Designing a nanobody against a Fibrella LytR/AlgR response regulator

The target is a LytR/AlgR family response regulator transcription factor from Fibrella.

Target sequence: MKRVPYKRGEQTFEPENVAYLIGESNYSHVHQVDGEVILSCRNLKWFEDQWPAFVRLHKSALINVNSIAYYATGESNRVVMTDNAELIIARRRVPEVFSLLAAKGITKKEDELAYDDSSSYM

Starting nanobody: QVQLVEYGGGSVQAGGYLRLSCVASGSTISDYLMGWYRQAPGKERELVASIFGDVLISYADSVKGRFTISRDNAKNTVYLQMNSLKPEDTAVYYCAAAYLGRSVPDYWGQGTQVTVSS

Folding the sequences together gives this model.
């Protein structure tokens, strides 16, 4: 079965137009602030090394701090982007990421309810 | 080819909860944007929640805070925990798989009925 690629990027990315990147194998899916998703042949580290406003949340996720709406704790530790995408922070990264985001004044939210007593469902 | 089978549908009173499962075969779910869609009678099918890998999750506004999508890679299964159910959640729920970046899912399950009584 043939995968249908969406836009293949040979183009230069302006970091202010990128909301977040999702790594897959040796490629990166570049999620633009306008909602476009562009495939890049560069891995996340290549972008991370060049873009100081971006934070590595996960081996597979690199995000633009300027596109964060808030970060959250509770059932999971995650960043919520301005487009409502939720990105999970790797467990080992949580202390560093939370410290960074707090220092930048980004809003923190806590999950409100222990409504489901079955916290193992996550 | 990927085959998807939904389990866990049923009838429940308003305020109750259900957990749906989508068991995939033929390929690993970690390669796909996995989603739950629903279709009420006379309505268009709508996205409810989606998950890619262990990192990217999205929810429809109408279910945010009440529904939780998750996955278990060892069982090749995606779940939808539905809490605080309302009559307007009554629909056939479909599991779907799409390549990341596609606007329309490539594979669909047969659907499972969820009915919420007031």
């Amino acid at each position: 079965m043939k995968r249908v690629p969406y836009k293949r990027g040979e183009q230069t990315f302006e970091p202010e137009n990128v909301a977040y990147l999702i790594g897959e194998s040796n490629y990166s899916h570049v999620h633009q602030v306008d909602g476009e998703v562009i495939l890049s042949c560069r891995n996340l580290k290549w972008f991370e090394d060049q873009w100081p406003a971006f934070v590595r949340l996960h081996k597979s996720a690199l995000i633009n701090v300027n596109s964060i709406a808030y970060y959250a704790t509770g059932e999971s530790n995650r960043v919520v982007m301005t487009d409502n995408a939720e990105l999970i922070i790797a467990r080992r990264r949580v202390p560093e990421v939370f410290s960074l985001l707090a220092a930048k004044g980004i809003t923190k939210k806590e999950d409100e309810l222990a409504y489901d007593d079955s916290s193992s469902y996550m | 080819q990927v085959q998807l089978v939904e389990y866990g549908g049923g009838s429940v009173q308003a305020g109750g909860y259900l957990r749906l499962s989508c068991v995939a075969s033929g390929s690993t779910i970690s390669d796909y944007l996995m989603g739950w869609y629903r279709q009420a009678p006379g309505k268009e099918r709508e996205l409810v929640a989606s998950i890619f890998g262990d990192v990217l999750i999205s929810y429809a506004d109408s279910v945010k805070g009440r529904f939780t999508i998750s996955r278990d890679n060892a069982k090749n299964t995606v779940y939808l925990q539905m809490n605080s159910l309302k009559p307007e959640d009554t629909a056939v729920y479909y599991c779907a798989a799409a390549y990341l970046g596609r606007s329309v899912p490539d594979y669909w399950g047969q659907g499972t009925q969820v009915t919420v009584s007031s």

All structures and binding effects here are computed predictions, not experimental measurements.

Trial 1 changes the binder's serine 58 to arginine in CDR2 and arginine 102 to valine in CDR3, numbering sequentially along each chain. Ser58 only grazes target Ala85, and Arg102 has no lasting contact. The bottom line is much better predicted binding, so this variant becomes the parent sequence. Arg58 lies against target Ala85, forms a salt bridge with Asp83 and hydrogen bonds to that residue's backbone, while Val102 rests on target Arg3. The new charge pair is an attractive explanation, but either mutation could contribute.

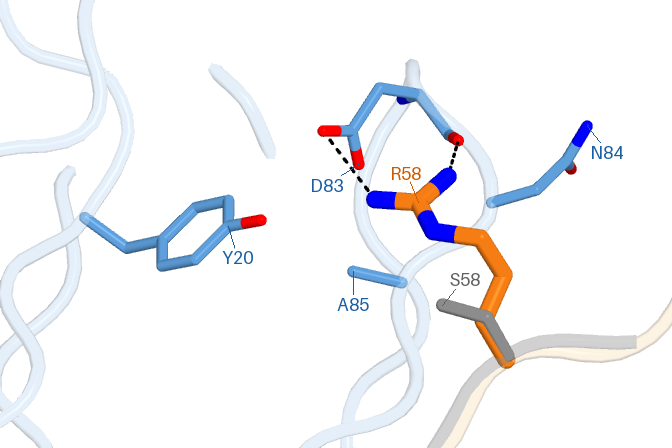
Serine 58 to arginine beside target Tyr20, Asp83 and Ala85, with the old side chain gray, the new one orange and target residues blue. Each close-up shows one of several predicted models, with close polar atoms joined by dashes; only those that persist from model to model count as bonds in the text.

Trial 2 changes tyrosine 59 to leucine in CDR2 and leucine 100 to isoleucine in CDR3. Tyr59 leans on target Glu86, and Leu100 on target Ile22 and His29. Against the parent sequence, the pair is predicted to leave binding about the same, and neither is kept. Leu59 hardly reaches Glu86, and Ile100 sits on target His29 and His31. The ring at 59 apparently adds little, unless the two effects cancel.

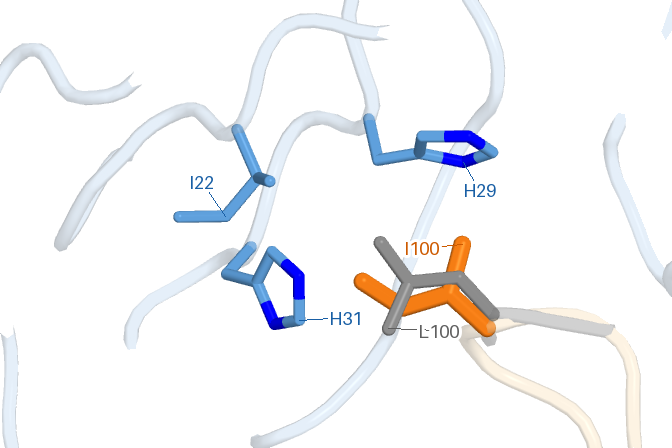
Leucine 100 to isoleucine beside target Ile22, His29 and His31.

Trial 3 changes valine 102 to aspartate, where the valine touches target Arg3. The model estimates essentially no change in binding, so valine stays. Asp102 forms a salt bridge with Arg3, but the attraction may only repay the cost of stripping water from the charges.

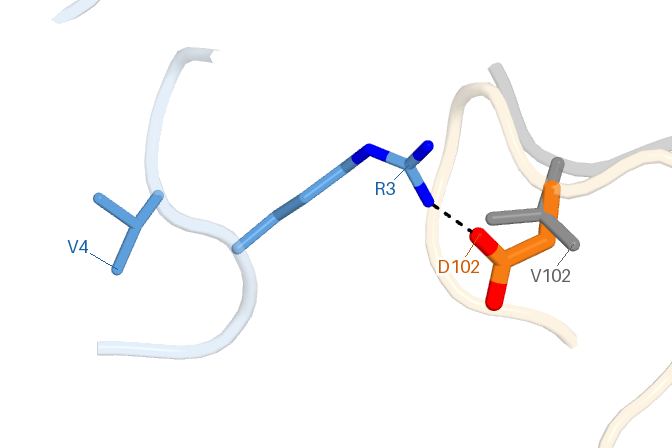
Valine 102 to aspartate near target Arg3 and Val4.

Trial 4 changes tyrosine 59 to arginine, replacing the ring that lies against target Glu86. The computed verdict is strongly beneficial, and the mutation is carried forward. Arg59 makes salt bridges with target Glu75, in a loop, and Glu86, on a strand. Pairing with these carboxylates seems to outweigh any repulsion from the target's nearby Arg78.

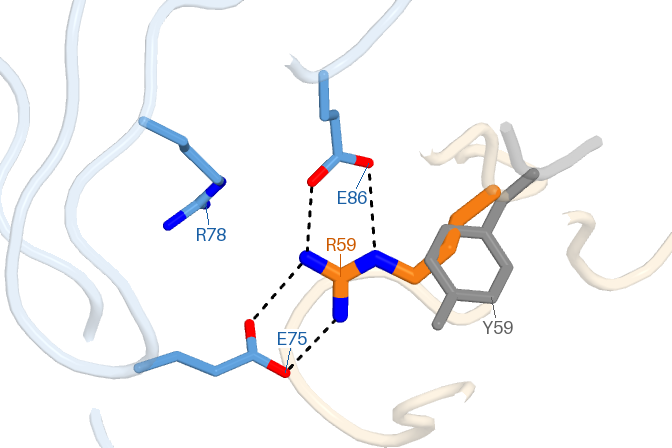
Tyrosine 59 to arginine among target Glu75, Arg78 and Glu86.

Trial 5 changes phenylalanine 52 to threonine and leucine 56 to glutamine, both in CDR2. Phe52 covers target Ile22 and Glu24, and Leu56 meets target Ile22 and Leu87. Relative to the parent sequence, this makes a far poorer predicted binder, and it is dropped. Thr52 has no steady partner, while Gln56 keeps the leucine's neighbors. Losing the ring and putting an amide against hydrophobic side chains could both be costly.

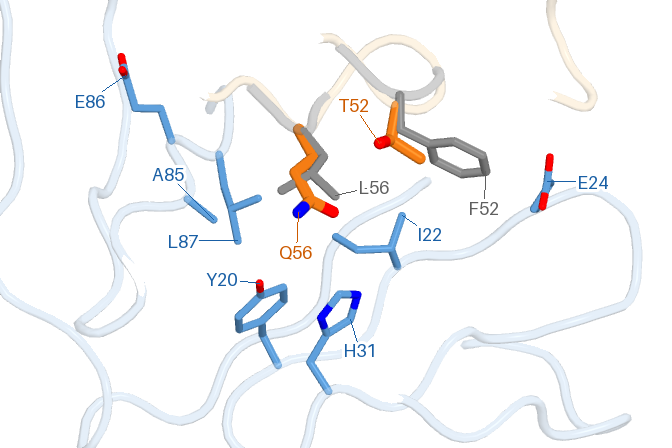
Phenylalanine 52 to threonine and leucine 56 to glutamine near target Ile22, Glu24 and Leu87.

Trial 6 changes phenylalanine 52 to leucine and, also in CDR2, isoleucine 57 to leucine. Phe52 lies on target Ile22 and Glu24, while Ile57 touches target Glu86 and Ile88 and pairs with the Glu86 backbone. The upshot is much weaker predicted binding, and neither is kept. The pose shifts and Leu52 loses hold of the target, though Leu57 retains the backbone hydrogen bond and the Ile88 contact. That points toward position 52 without isolating it.

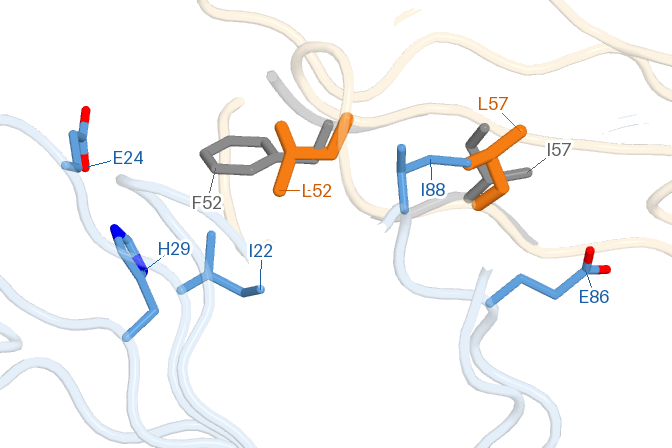
Phenylalanine 52 to leucine and isoleucine 57 to leucine near target Ile22, Glu24, Glu86 and Ile88.

Trial 7 changes phenylalanine 52 to proline, again at the contact with target Ile22 and Glu24. Compared with the parent sequence, the variant is predicted to bind far less well and is discarded. Pro52 makes no lasting contact, the nanobody shifts, and its Leu56 comes off Ile22. Proline may disturb the loop's backbone as well as removing the ring's packing surface.

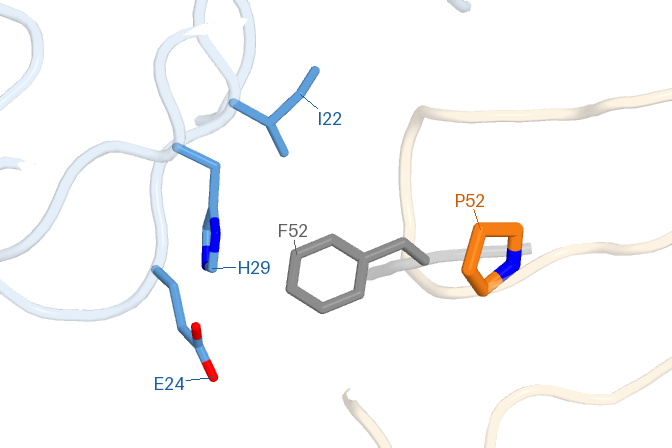
Phenylalanine 52 to proline beside target Ile22, Glu24 and His29.

Trial 8 changes tyrosine 99 to proline and glycine 101 to asparagine in CDR3. Tyr99 rests on target Met1 and Lys2 and hydrogen bonds to the Lys2 backbone, while Gly101 brushes target Val4 and Val37. The model puts binding at about the same level, so the parent sequence stands. Pro99 gives up the tyrosine's contacts and Asn101 settles on Val37. Either those N-terminal contacts are worth little or the asparagine compensates.

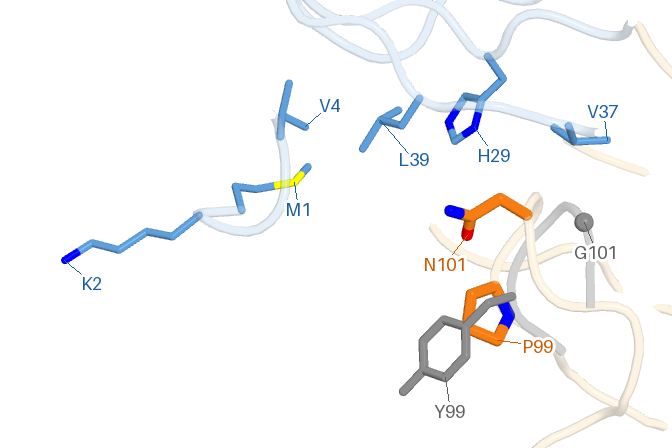
Tyrosine 99 to proline and glycine 101 to asparagine near target Met1, Lys2, Val4 and Val37.

Trial 9 changes phenylalanine 52 to leucine alone, over target Ile22 and Glu24. The predicted effect is severely detrimental, and phenylalanine stays. Leu52 still reaches Ile22 but loses Glu24, and the pose moves. Hydrophobicity alone seems insufficient here, and the broad, flat ring probably helps seat the nanobody on this strand.

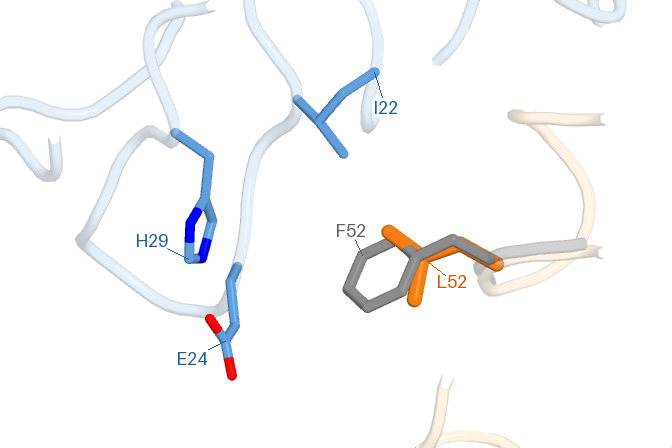
Phenylalanine 52 to leucine beside target Ile22, Glu24 and His29.

Trial 10 changes tyrosine 99 to phenylalanine, at the contact with target Met1 and Lys2. Relative to the parent sequence, this gives an equivalent predicted binder, and it is not adopted. Phe99 loses both the packing and the hydrogen bond and merely skims target Arg3, which suggests that the tyrosine's contacts are dispensable.

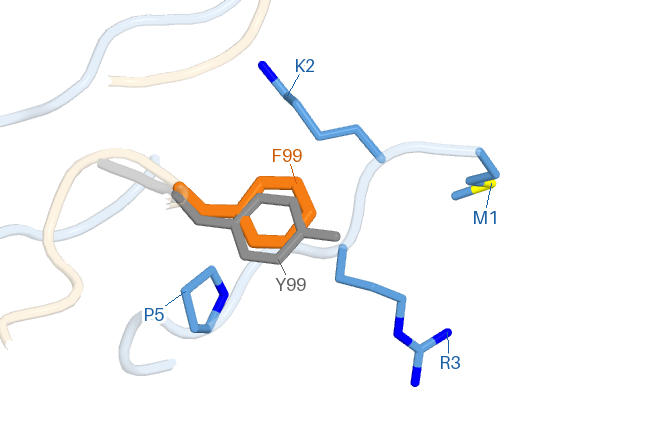
Tyrosine 99 to phenylalanine near target Met1, Lys2 and Arg3.

Trial 11 changes arginine 59 to histidine, where the arginine bridges target Glu75 and Glu86. The net result is poorer predicted binding, so arginine remains. His59 hydrogen bonds to Glu86, but the salt bridges are gone. Shorter and mostly neutral, histidine probably cannot serve this acidic pair as well.

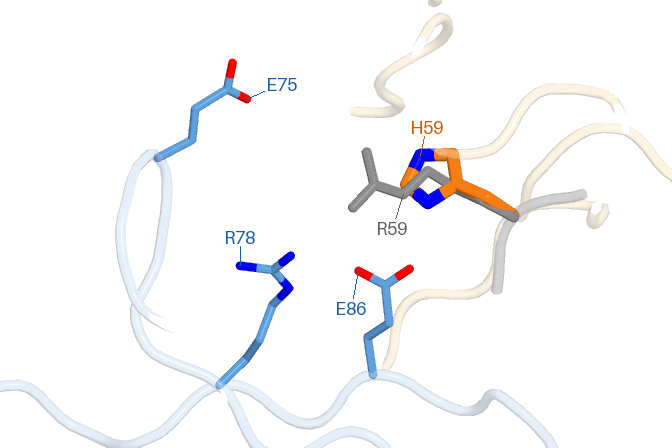
Arginine 59 to histidine among target Glu75, Arg78 and Glu86.

Trial 12 changes leucine 100 to methionine, where the leucine now lies on target His29 and His31. Against the parent sequence, binding is predicted to be about unchanged, and leucine is retained. Met100 touches only His29. As with isoleucine, one aliphatic side chain seems about as good as another here.

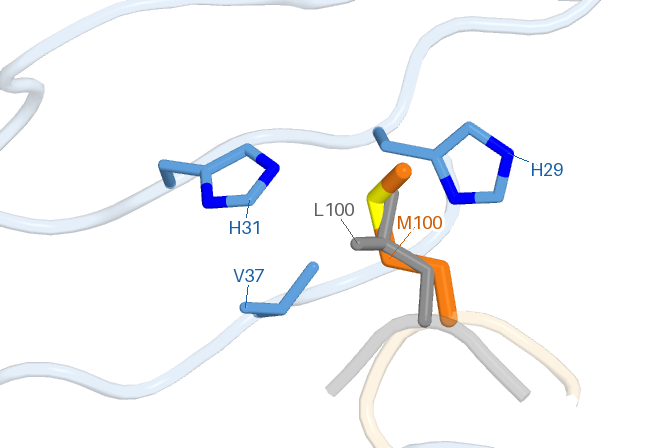
Leucine 100 to methionine beside target His29, His31 and Val37.

Trial 13 changes leucine 56 to isoleucine and tyrosine 99 to arginine. Leu56 contacts target Ile22 and Leu87, and Tyr99 target Met1 and Lys2. The model estimates a large loss of binding, and both are rejected. The nanobody cannot be placed reliably, so no contacts explain the result. The earlier tolerance at 99 casts suspicion on the beta-branched isoleucine, although the added positive charge could also be responsible.

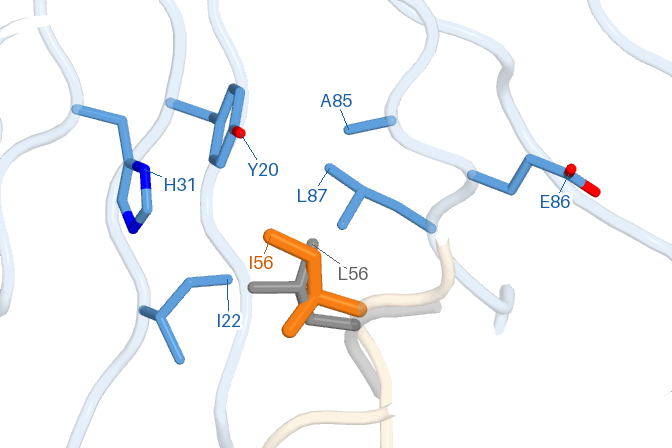
Leucine 56 to isoleucine near target Tyr20, Ile22 and Leu87.

Trial 14 changes leucine 56 to aspartate, at the same contact with target Ile22 and Leu87. The computed verdict is heavily detrimental, and leucine stays. Again no trustworthy pose emerges, but burying a carboxylate against these hydrophobic residues would plausibly be expensive.

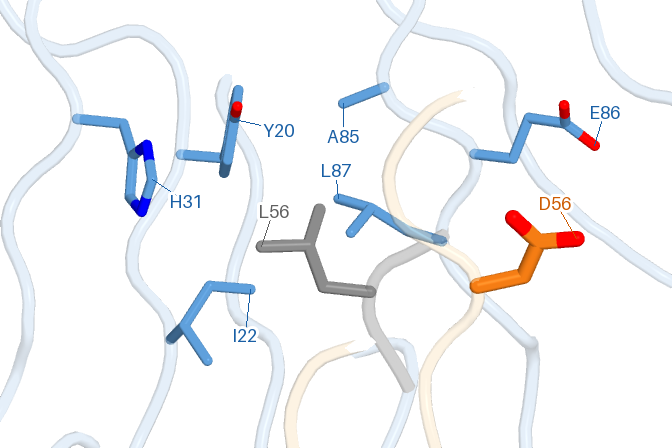
Leucine 56 to aspartate, laid onto the parent's pose, near target Tyr20, Ile22 and Leu87.

Trial 15 changes aspartate 31 to leucine in CDR1 and phenylalanine 52 to serine. Asp31 touches target Met1 and sits near the like charge of target Glu24, which Phe52 contacts along with Ile22. Relative to the parent sequence, the variant is a much weaker predicted binder and is set aside. Neither new side chain holds a contact. Any relief of repulsion is probably swamped by losing the ring, as the other substitutions at 52 suggest.

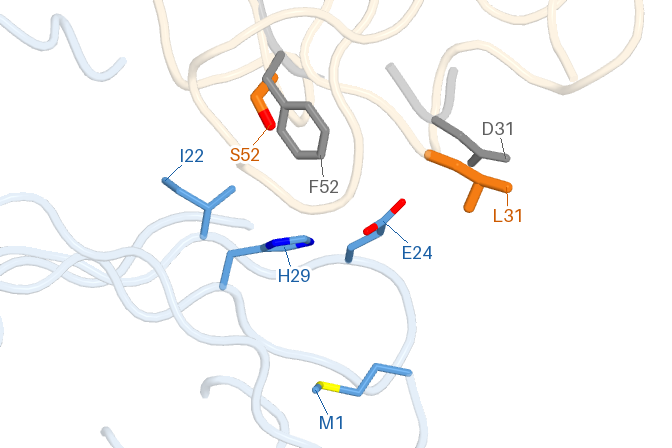
Aspartate 31 to leucine and phenylalanine 52 to serine near target Met1, Ile22 and Glu24.

Trial 16 changes tyrosine 99 to phenylalanine and leucine 100 to tyrosine. Tyr99 lies on target Met1 and Lys2, and Leu100 on target His29 and His31. The bottom line is improved predicted binding, and both mutations enter the parent sequence. Phe99 has no stable contact, whereas Tyr100 spans target Ile22, His29 and His31 and hydrogen bonds to His31. Since Phe99 alone is neutral, the gain likely comes from Tyr100, whose ring and hydroxyl suit the flat, polar histidines.

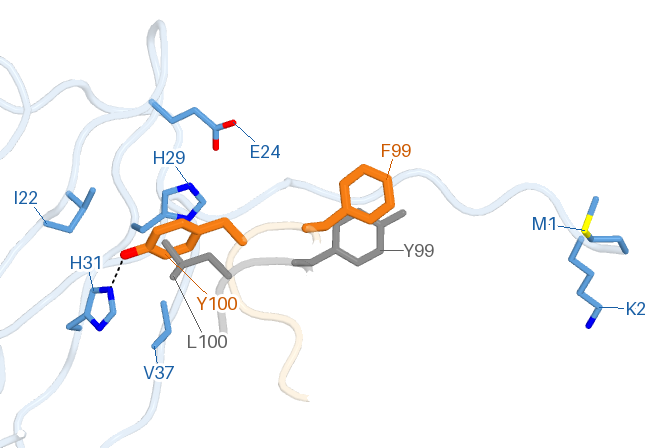
Tyrosine 99 to phenylalanine and leucine 100 to tyrosine near target Met1, Lys2, Ile22, His29 and His31.

Trial 17 changes valine 55 to leucine in CDR2 and tyrosine 100 to asparagine. Val55 touches target His58 and Ser60 and pairs with the backbone of target Ile88, while Tyr100 covers target Ile22, His29 and His31. Against the parent sequence, binding is predicted to be far worse, and neither is kept. In a shifted pose, Leu55 keeps the valine's contacts and adds target Ala61, but Asn100 scarcely reaches His29. Losing the tyrosine is the likelier cause, though the bulkier leucine may contribute.

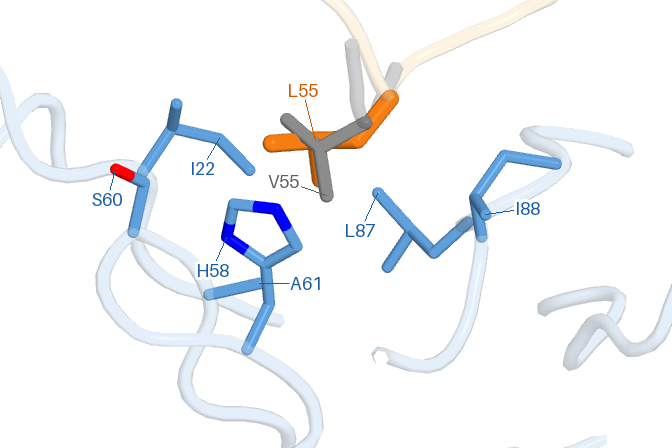
Valine 55 to leucine beside target His58, Ser60, Ala61 and Ile88.

The best design is that of trial 16, which carries Arg58, Arg59, Phe99, Tyr100 and Val102 and is predicted, with a confidently modelled interface, to bind far better than the start.

Final nanobody: QVQLVEYGGGSVQAGGYLRLSCVASGSTISDYLMGWYRQAPGKERELVASIFGDVLIRRADSVKGRFTISRDNAKNTVYLQMNSLKPEDTAVYYCAAAFYGVSVPDYWGQGTQVTVSS

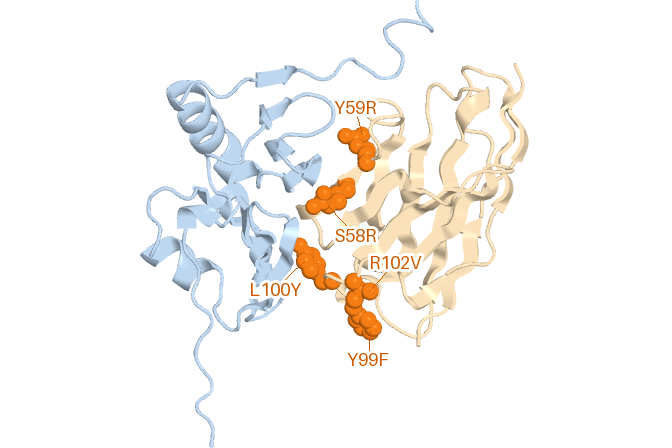
The whole final complex, with the target pale blue, the binder pale orange and side chains that differ from the start as orange spheres.

The predictions favor a binder anchored through CDR2, with the backbones of Val55 and Ile57 paired to the target strand at Ile88 and Glu86, and Asp54 hydrogen bonded to target His58. They favor phenylalanine at 52 over target Ile22 and Glu24, and leucine at 56 against target Ile22 and Leu87. Long, positive side chains suit the neighboring acidic residues: Arg59 for target Glu75 and Glu86, and probably Arg58, never tested alone, for target Asp83. In CDR3 they prefer tyrosine at 100 against target His29 and His31, while the contacts of positions 99 and 102 with the target's N-terminus seem more negotiable. They argue against replacing the ring at 52 with a smaller side chain, putting a negative charge at 56, giving up the salt bridges at 59 and, less certainly, placing a small polar residue at 100.